Engineer: What surface does this nanobody cover?

Analyst: A largely helical face of the PTS family cellobiose porter component IIA, from the Terrabacteria group. Every structure and outcome here is predicted, and none is measured.

Engineer: The target sequence is: MDGLELVAFQIISSVGTARSCYIEAIQEAKNGNFDTAHSLIKEGEENYVTGHHAHAELIQKEANEENIPFSLILMHAEDQLMSAEAFKIIAEEFIEIHQQLQQ

The starting binder is: EVQLVESGGGLVQPGGSLRLSCAASGFTGDFYSEAWYRQAPGKGRELVAGILLDVFPAYADSVKGRFTISRDNAKNTLYLQMNSLRPEDTAVYYCAARVYRRTTSRGRASYWGQGTLVTVSS

Computed backbone of the complex, before any changes:
Amino acid sequence: MDGLELVAFQIISSVGTARSCYIEAIQEAKNGNFDTAHSLIKEGEENYVTGHHAHAELIQKEANEENIPFSLILMHAEDQLMSAEAFKIIAEEFIEIHQQLQQ
Amino acid sequence: EVQLVESGGGLVQPGGSLRLSCAASGFTGDFYSEAWYRQAPGKGRELVAGILLDVFPAYADSVKGRFTISRDNAKNTLYLQMNSLRPEDTAVYYCAARVYRRTTSRGRASYWGQGTLVTVSS
């Protein structure tokens, strides 16, 4: 079982990649590249799952009354999770909107 | 296109040291995260050490205190200094890098090197 620093790194890195994929999907949709945009959503989801699982393990430890020290790096992991979730929803909506505009 | 090339692997006796290098080319921005993974024969690939934003290093418990991850921004090169090597450190070591944003529409969010073999045997 790896320490909290490596878990935080894993969350931030993989979820940050997911967020980047979602933001790029919006740009591809703006350019009419909808197959590419959907591929980016899928790539983002694959990366998000990795970070979400690592985060869920931390939540389980805290629920079992293990001491999870508060730190800025863990807070950053949380902000990346929230941001990635938000951008997935936003990207899916923008893909739909741009598809309708092409009709 | 981003390319990551590892070097510095080899055969070393237990207790010895090696320094792995991962030179990056084809990227004009900063990597968001960089990491070393390893894969021993018959095992899955495991995260060994990572560095976030060039300021926050993190290590697997199995290497903490023995390995040090660092970066030379001028050479755009990631390092792994491995001290007090043990036979269980024998593996192919891979560097990986992730970008916060793709630099082109056809670039990937993450990149891997080809691997460099480290063998620790008496």
């Amino acid at each position: 079982m790896d320490g909290l620093e490596l878990v935080a790194f894993q969350i931030i890195s993989s979820v940050g990649t997911a967020r980047s994929c979602y933001i790029e999907a919006i740009q591809e949709a703006k350019n009419g590249n909808f197959d590419t945009a959907h591929s980016l959503i899928k790539e983002g989801e694959e990366n998000y799952v990795t970070g979400h699982h690592a985060h869920a393990e931390l939540i389980q430890k805290e629920a079992n009354e293990e001491n999870i020290p508060f730190s800025l790096i863990l807070m950053h992991a949380e902000d990346q999770l929230m941001s990635a979730e938000a951008f997935k929803i936003i990207a899916e909506e923008f893909i739909e909107i741009h598809q309708q505009l092409q009709q | 296109e981003v390319q990551l090339v590892e070097s510095g692997g080899g055969l070393v006796q237990p207790g010895g040291s090696l320094r792995l290098s991962c030179a990056a080319s084809g990227f004009t921005g900063d990597f968001y995260s960089e990491a070393w993974y390893r894969q021993a024969p018959g095992k899955g690939r495991e995260l060994v050490a990572g560095i976030l934003l060039d300021v926050f290093p993190a290590y697997a418990d199995s290497v903490k205190g023995r390995f040090t991850i660092s970066r030379d921004n001028a050479k755009n090169t990631l390092y792994l200094q491995m001290n007090s090597l043990r036979p269980e450190d024998t593996a192919v070591y891979y560097c990986a890098a992730r970008v916060y944003r793709r630099t082109t529409s056809r670039g990937r969010a993450s990149y891997w090197g080809q691997g460099t073999l480290v063998t620790v045997s008496s």

Numbering is sequential along each chain, with no antibody scheme. Each step mutates the best binder so far, the reference. Should A58M bind worse than the start?

Analyst: Yes, it is predicted to bind worse. A58 in CDR2 rests against target E5 and L6, and the mutant cannot be placed reliably. Methionine may be too large there.

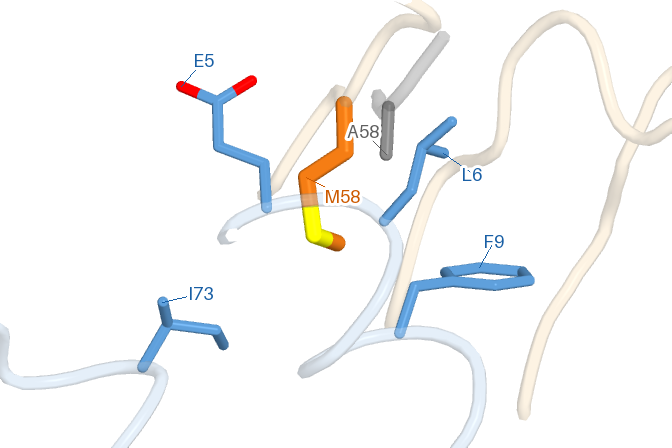
A58M near target E5, L6 and F9, with the old side chain gray, the new one orange and target residues blue. Dashes in these pictures mark polar contacts in a single prediction; some don't hold up in repeat predictions, and the text doesn't count them.

Engineer: Could Y32F/F56L/R98F weaken the interaction?

Analyst: Unlikely; predicted binding stays similar. F32 in CDR1 trades a hydrogen bond to target H76 for packing, and L56 in CDR2 still meets target I73. F98 in CDR3 loses hydrogen bonds to target S13 and T17 but lies against F9 and S13. Added packing may offset the lost bonds.

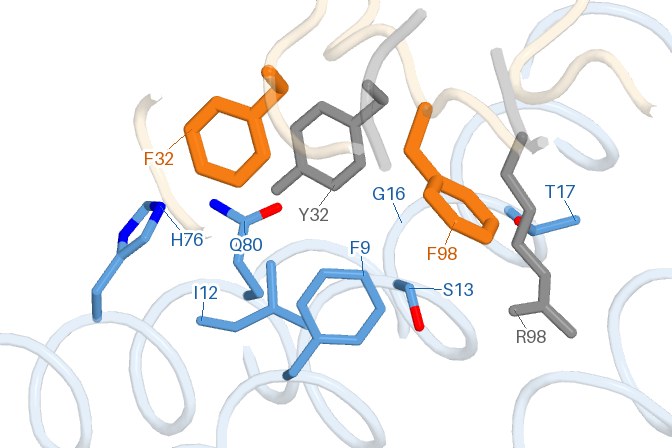
R98F and Y32F with target F9, S13, T17 and H76.

Engineer: What would you expect from G50M/R98N/Y100W?

Analyst: Expect much weaker binding, with no dependable pose. Binder G50 grazes target F9, R98 bonds to target S13 and T17, and Y100 to target R19. Crowding at 50 or 100 is plausible, but neither is isolated.

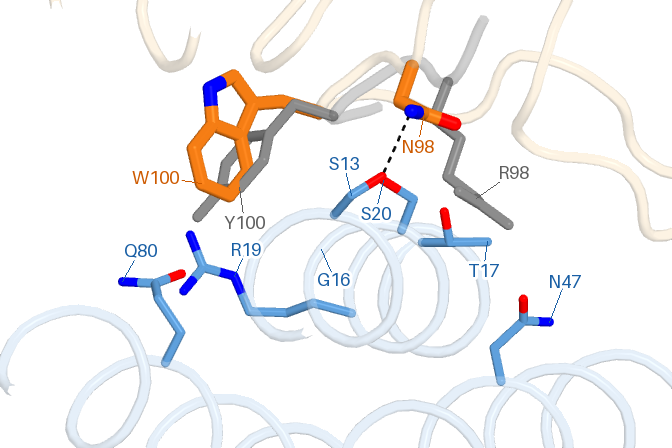
Y100W and R98N with target S13, T17 and R19.

Engineer: Could R98N alone give a tighter hold?

Analyst: No, the modelled hold stays similar. Asparagine keeps the hydrogen bonds to target S13 and T17, suggesting that this pose does not need arginine's charge.

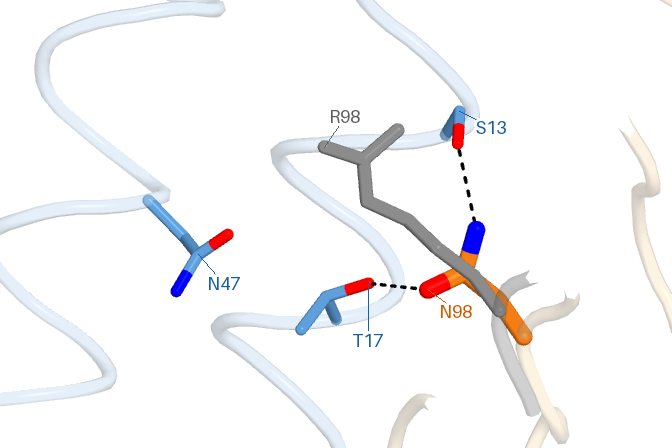
R98N with target S13, T17 and N47.

Engineer: Should S33G bind worse than the reference?

Analyst: Yes, worse by prediction. S33 in CDR1 sits against target F9, which glycine hardly reaches. Lost packing or a floppier loop could be responsible.

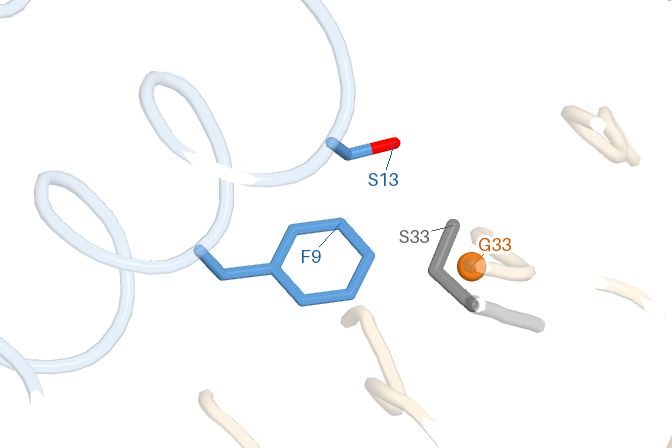
S33G with target F9 and S13.

Engineer: Could Y32I weaken the interaction?

Analyst: Unlikely; it is predicted to strengthen it, and becomes the reference. Tyrosine contacts target I12 and bonds to H76, whereas isoleucine settles against target G16 as the pose shifts. Binder Y100 leaves target R19, while binder R101 gains a backbone hydrogen bond to target S20 and a salt bridge with E43. The smaller side chain may let the binder reseat over the glycine.

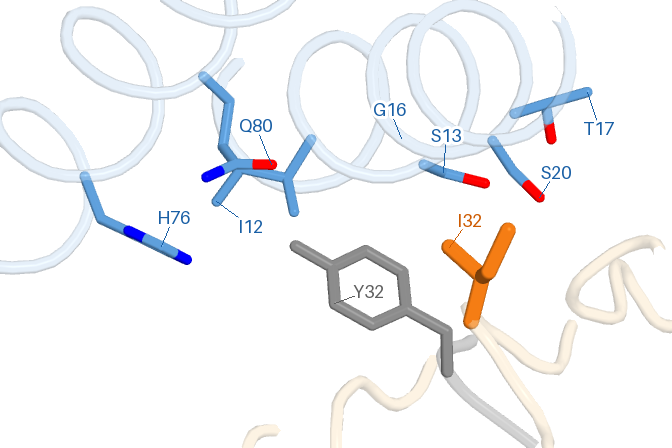
Y32I with target I12, G16 and H76.

Engineer: What would you expect from R102Y?

Analyst: Expect roughly unchanged binding, so it is not kept. This CDR3 arginine only brushes target E24, while tyrosine lies against target S20 and I23. The contacts do not explain why that brings no gain.

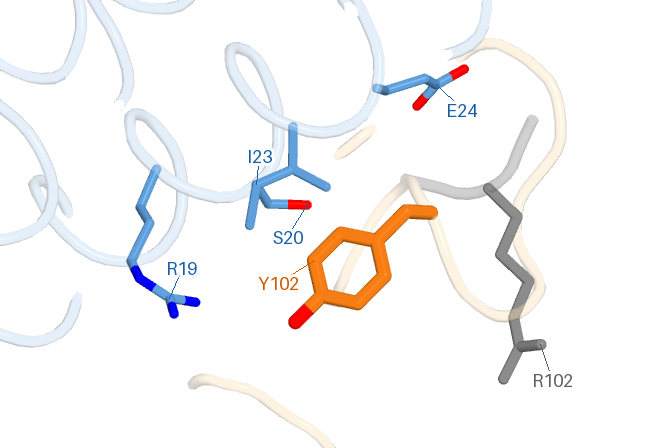
R102Y with target S20, I23 and E24.

Engineer: Could I32S/P57W/R98S tighten the hold?

Analyst: No, the predicted hold is looser. S32 loses target G16, W57 finds no lasting partner, and S98 keeps target T17 but drops S13, S14 and N47. The pose shifts, and binder R101 loses its salt bridge. The serines may be too short to maintain the fit.

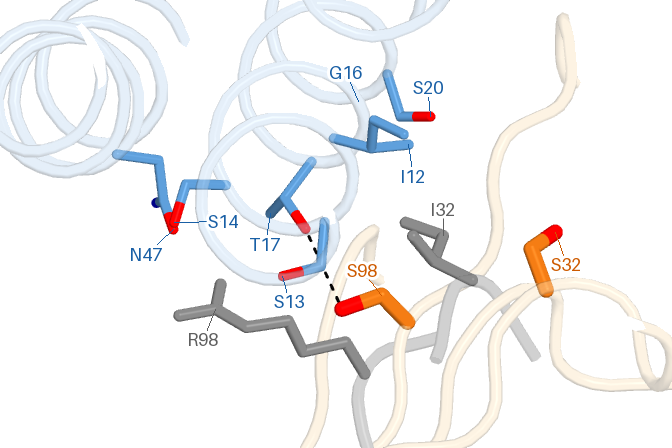
R98S and I32S with target S13, G16, T17 and N47.

Engineer: Should V55W/T103S/G107T bind worse?

Analyst: No, it is predicted to bind better, and all three carry forward. In CDR3, T103 leans on target Q27, whereas S103 hydrogen-bonds to target E24 through both backbone and side chain. Binder D61 also gains a bond to the backbone of target G3. Positions 55 and 107 make no stable contact before or after, so the new bonds are a plausible cause, though no mutation is isolated.

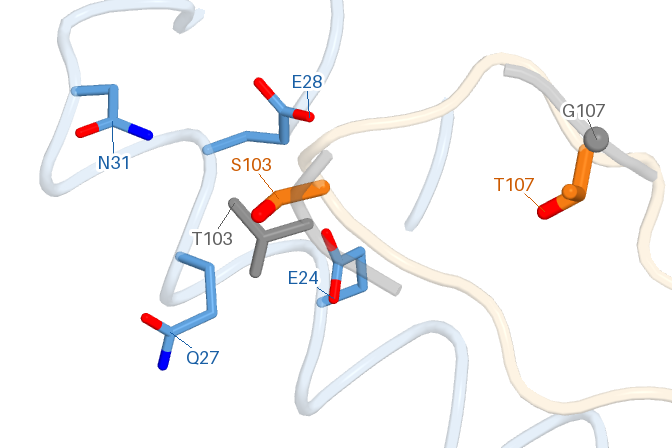
T103S and G107T with target E24 and Q27.

Engineer: Could P57A/Y59V/R102Y weaken the interaction?

Analyst: Unlikely; the computed interaction strengthens, making this the reference. Y102 covers target S20, I23 and E24, while CDR2 positions 57 and 59 remain marginal. Binder W55 now meets target I73 and H76, and binder S33 presses on target S13, although S103 loses a bond to target E24. R102Y alone is neutral on an earlier reference, so the gain may depend on the surrounding mutations.

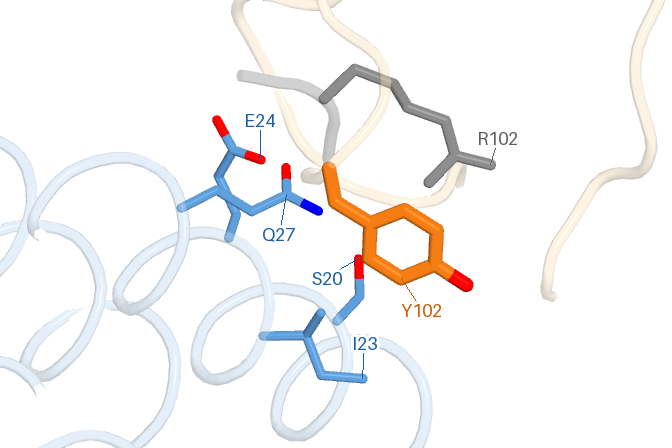
R102Y with target S20, I23 and E24.

Engineer: What would you expect from V59Y/Y100G/R101Y?

Analyst: Expect weaker binding, likely. Positions 59 and 100 touch little either way. Y101 keeps the backbone bond to target S20 but gives up C21, L40 and the E43 salt bridge, and binder W55 loses target H76. A new bridge from binder R106 to target E24 apparently cannot compensate.

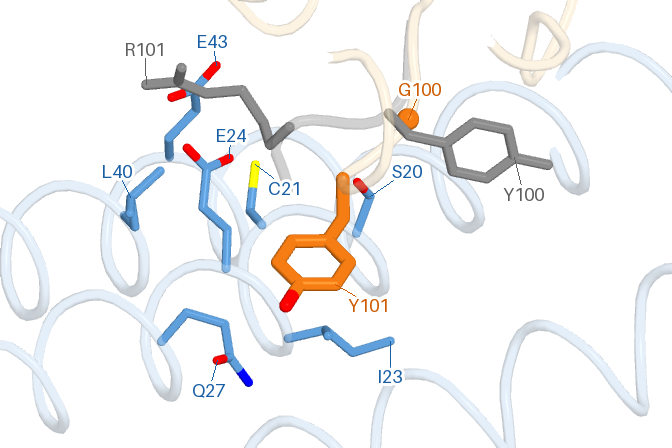
R101Y and Y100G with target S20, E24, L40 and E43.

Engineer: Could V59P give a tighter hold?

Analyst: No, the predicted hold is similar, and V59 stays. Both residues merely skim target L6. Binder F56 loses contact with target F9 at no evident cost.

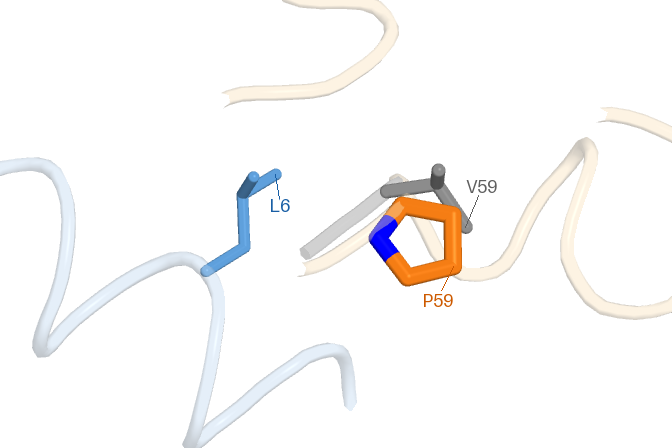
V59P with target L6.

Engineer: Should I32Y/A58K/A109R bind worse than the reference?

Analyst: Yes, far worse in the prediction, with no trustworthy pose. In the reference, I32 fits against target G16, A58 against target E5 and L6, and A109 just reaches target T17 and E43. All three grow, so crowding is possible, but their effects cannot be separated.

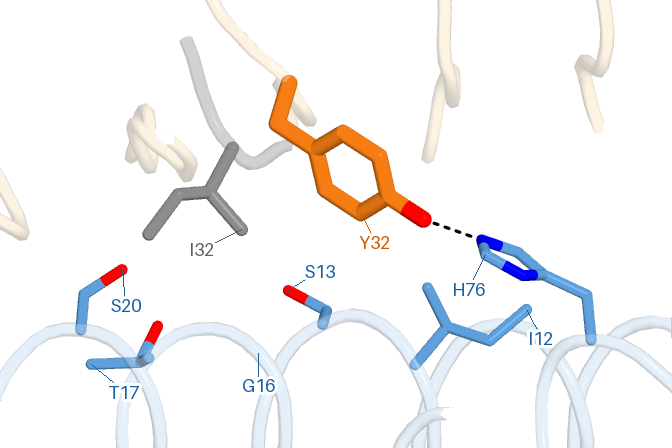
I32Y with target I12, G16 and H76.

Engineer: Could E34M/Y100G/R101P weaken the interaction?

Analyst: Yes, it is expected to. Positions 34 and 100 stay peripheral. P101 touches target S20 and I23, but has neither a backbone NH to donate nor a charge. The bond to target S20 and the bridge to E43 both disappear, which probably contributes.

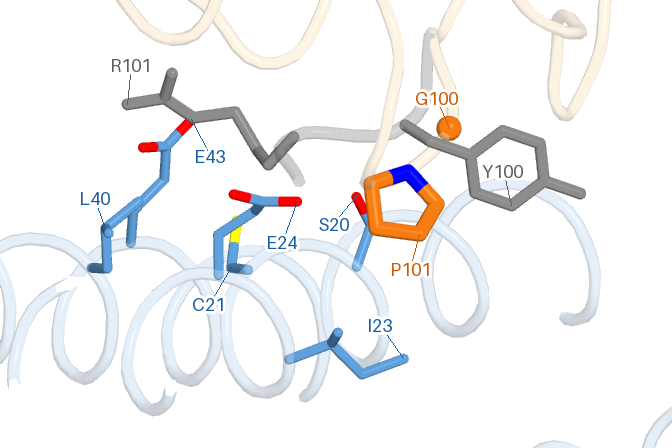
R101P and Y100G with target S20, I23 and E43.

Engineer: What would you expect from S33T/F56L/A57G?

Analyst: Expect much weaker binding. T33 retains serine's contacts, but where F56 spans target E5, F9 and I73, leucine scarcely reaches I73. G57 has no lasting contact, and binder W55 also loses target I73. CDR2 packing seems to unravel, though F56L is tolerated in an earlier combination and may not be solely responsible.

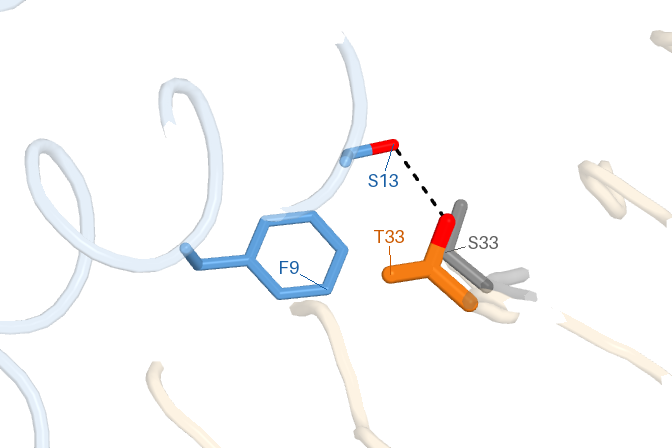
S33T with target F9 and S13.

Engineer: Could W55S/A58K/R101N tighten the hold?

Analyst: No, a far looser hold is predicted, and the placement is uncertain. The step removes the ring lying on target I73 and H76 and the charge paired with target E43, and puts a long side chain beside target E5 and L6. Any of these could contribute.

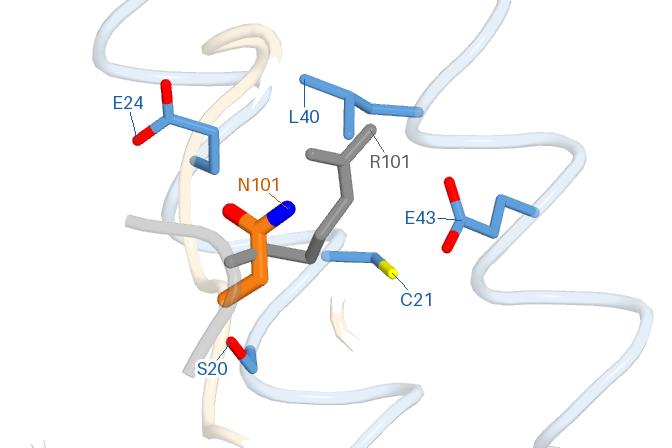
R101N, laid onto the reference's pose, with target S20, L40 and E43.

Engineer: Which design is best overall?

Analyst: The one carrying Y32I/V55W/P57A/Y59V/R102Y/T103S/G107T. Its interface is confidently modelled, and it is predicted to bind far better than the start.

Its sequence is: EVQLVESGGGLVQPGGSLRLSCAASGFTGDFISEAWYRQAPGKGRELVAGILLDWFAAVADSVKGRFTISRDNAKNTLYLQMNSLRPEDTAVYYCAARVYRYSTSRTRASYWGQGTLVTVSS

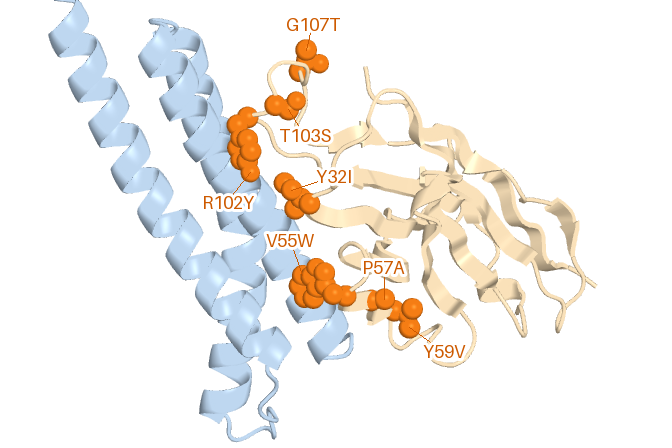
The whole final complex, target pale blue and binder pale orange, with side chains that differ from the start as orange spheres.

Engineer: What does this target want from a binder?

Analyst: The predictions favor mostly nonpolar cover over target L6, F9, I12, I73 and H76, supplied by binder A35, L47, L52, a small A58 and the rings of W55 and F56. In CDR1, they favor isoleucine at 32 against target G16, and serine at 33 against target F9 and S13.

In CDR3, they favor a hydrogen-bonding side chain at 98 for target S13, T17 and N47, and arginine at 101, reaching along target C21 and L40 to E43. Tyrosine at 102 covers target I23 and E24, though its benefit alone is unshown.

They disfavor glycine at binder 33 and long side chains at 58. On evidence from combined mutations only, they also argue against replacing R101, shrinking both 32 and 98 to serine, or stripping the rings from 55 and 56.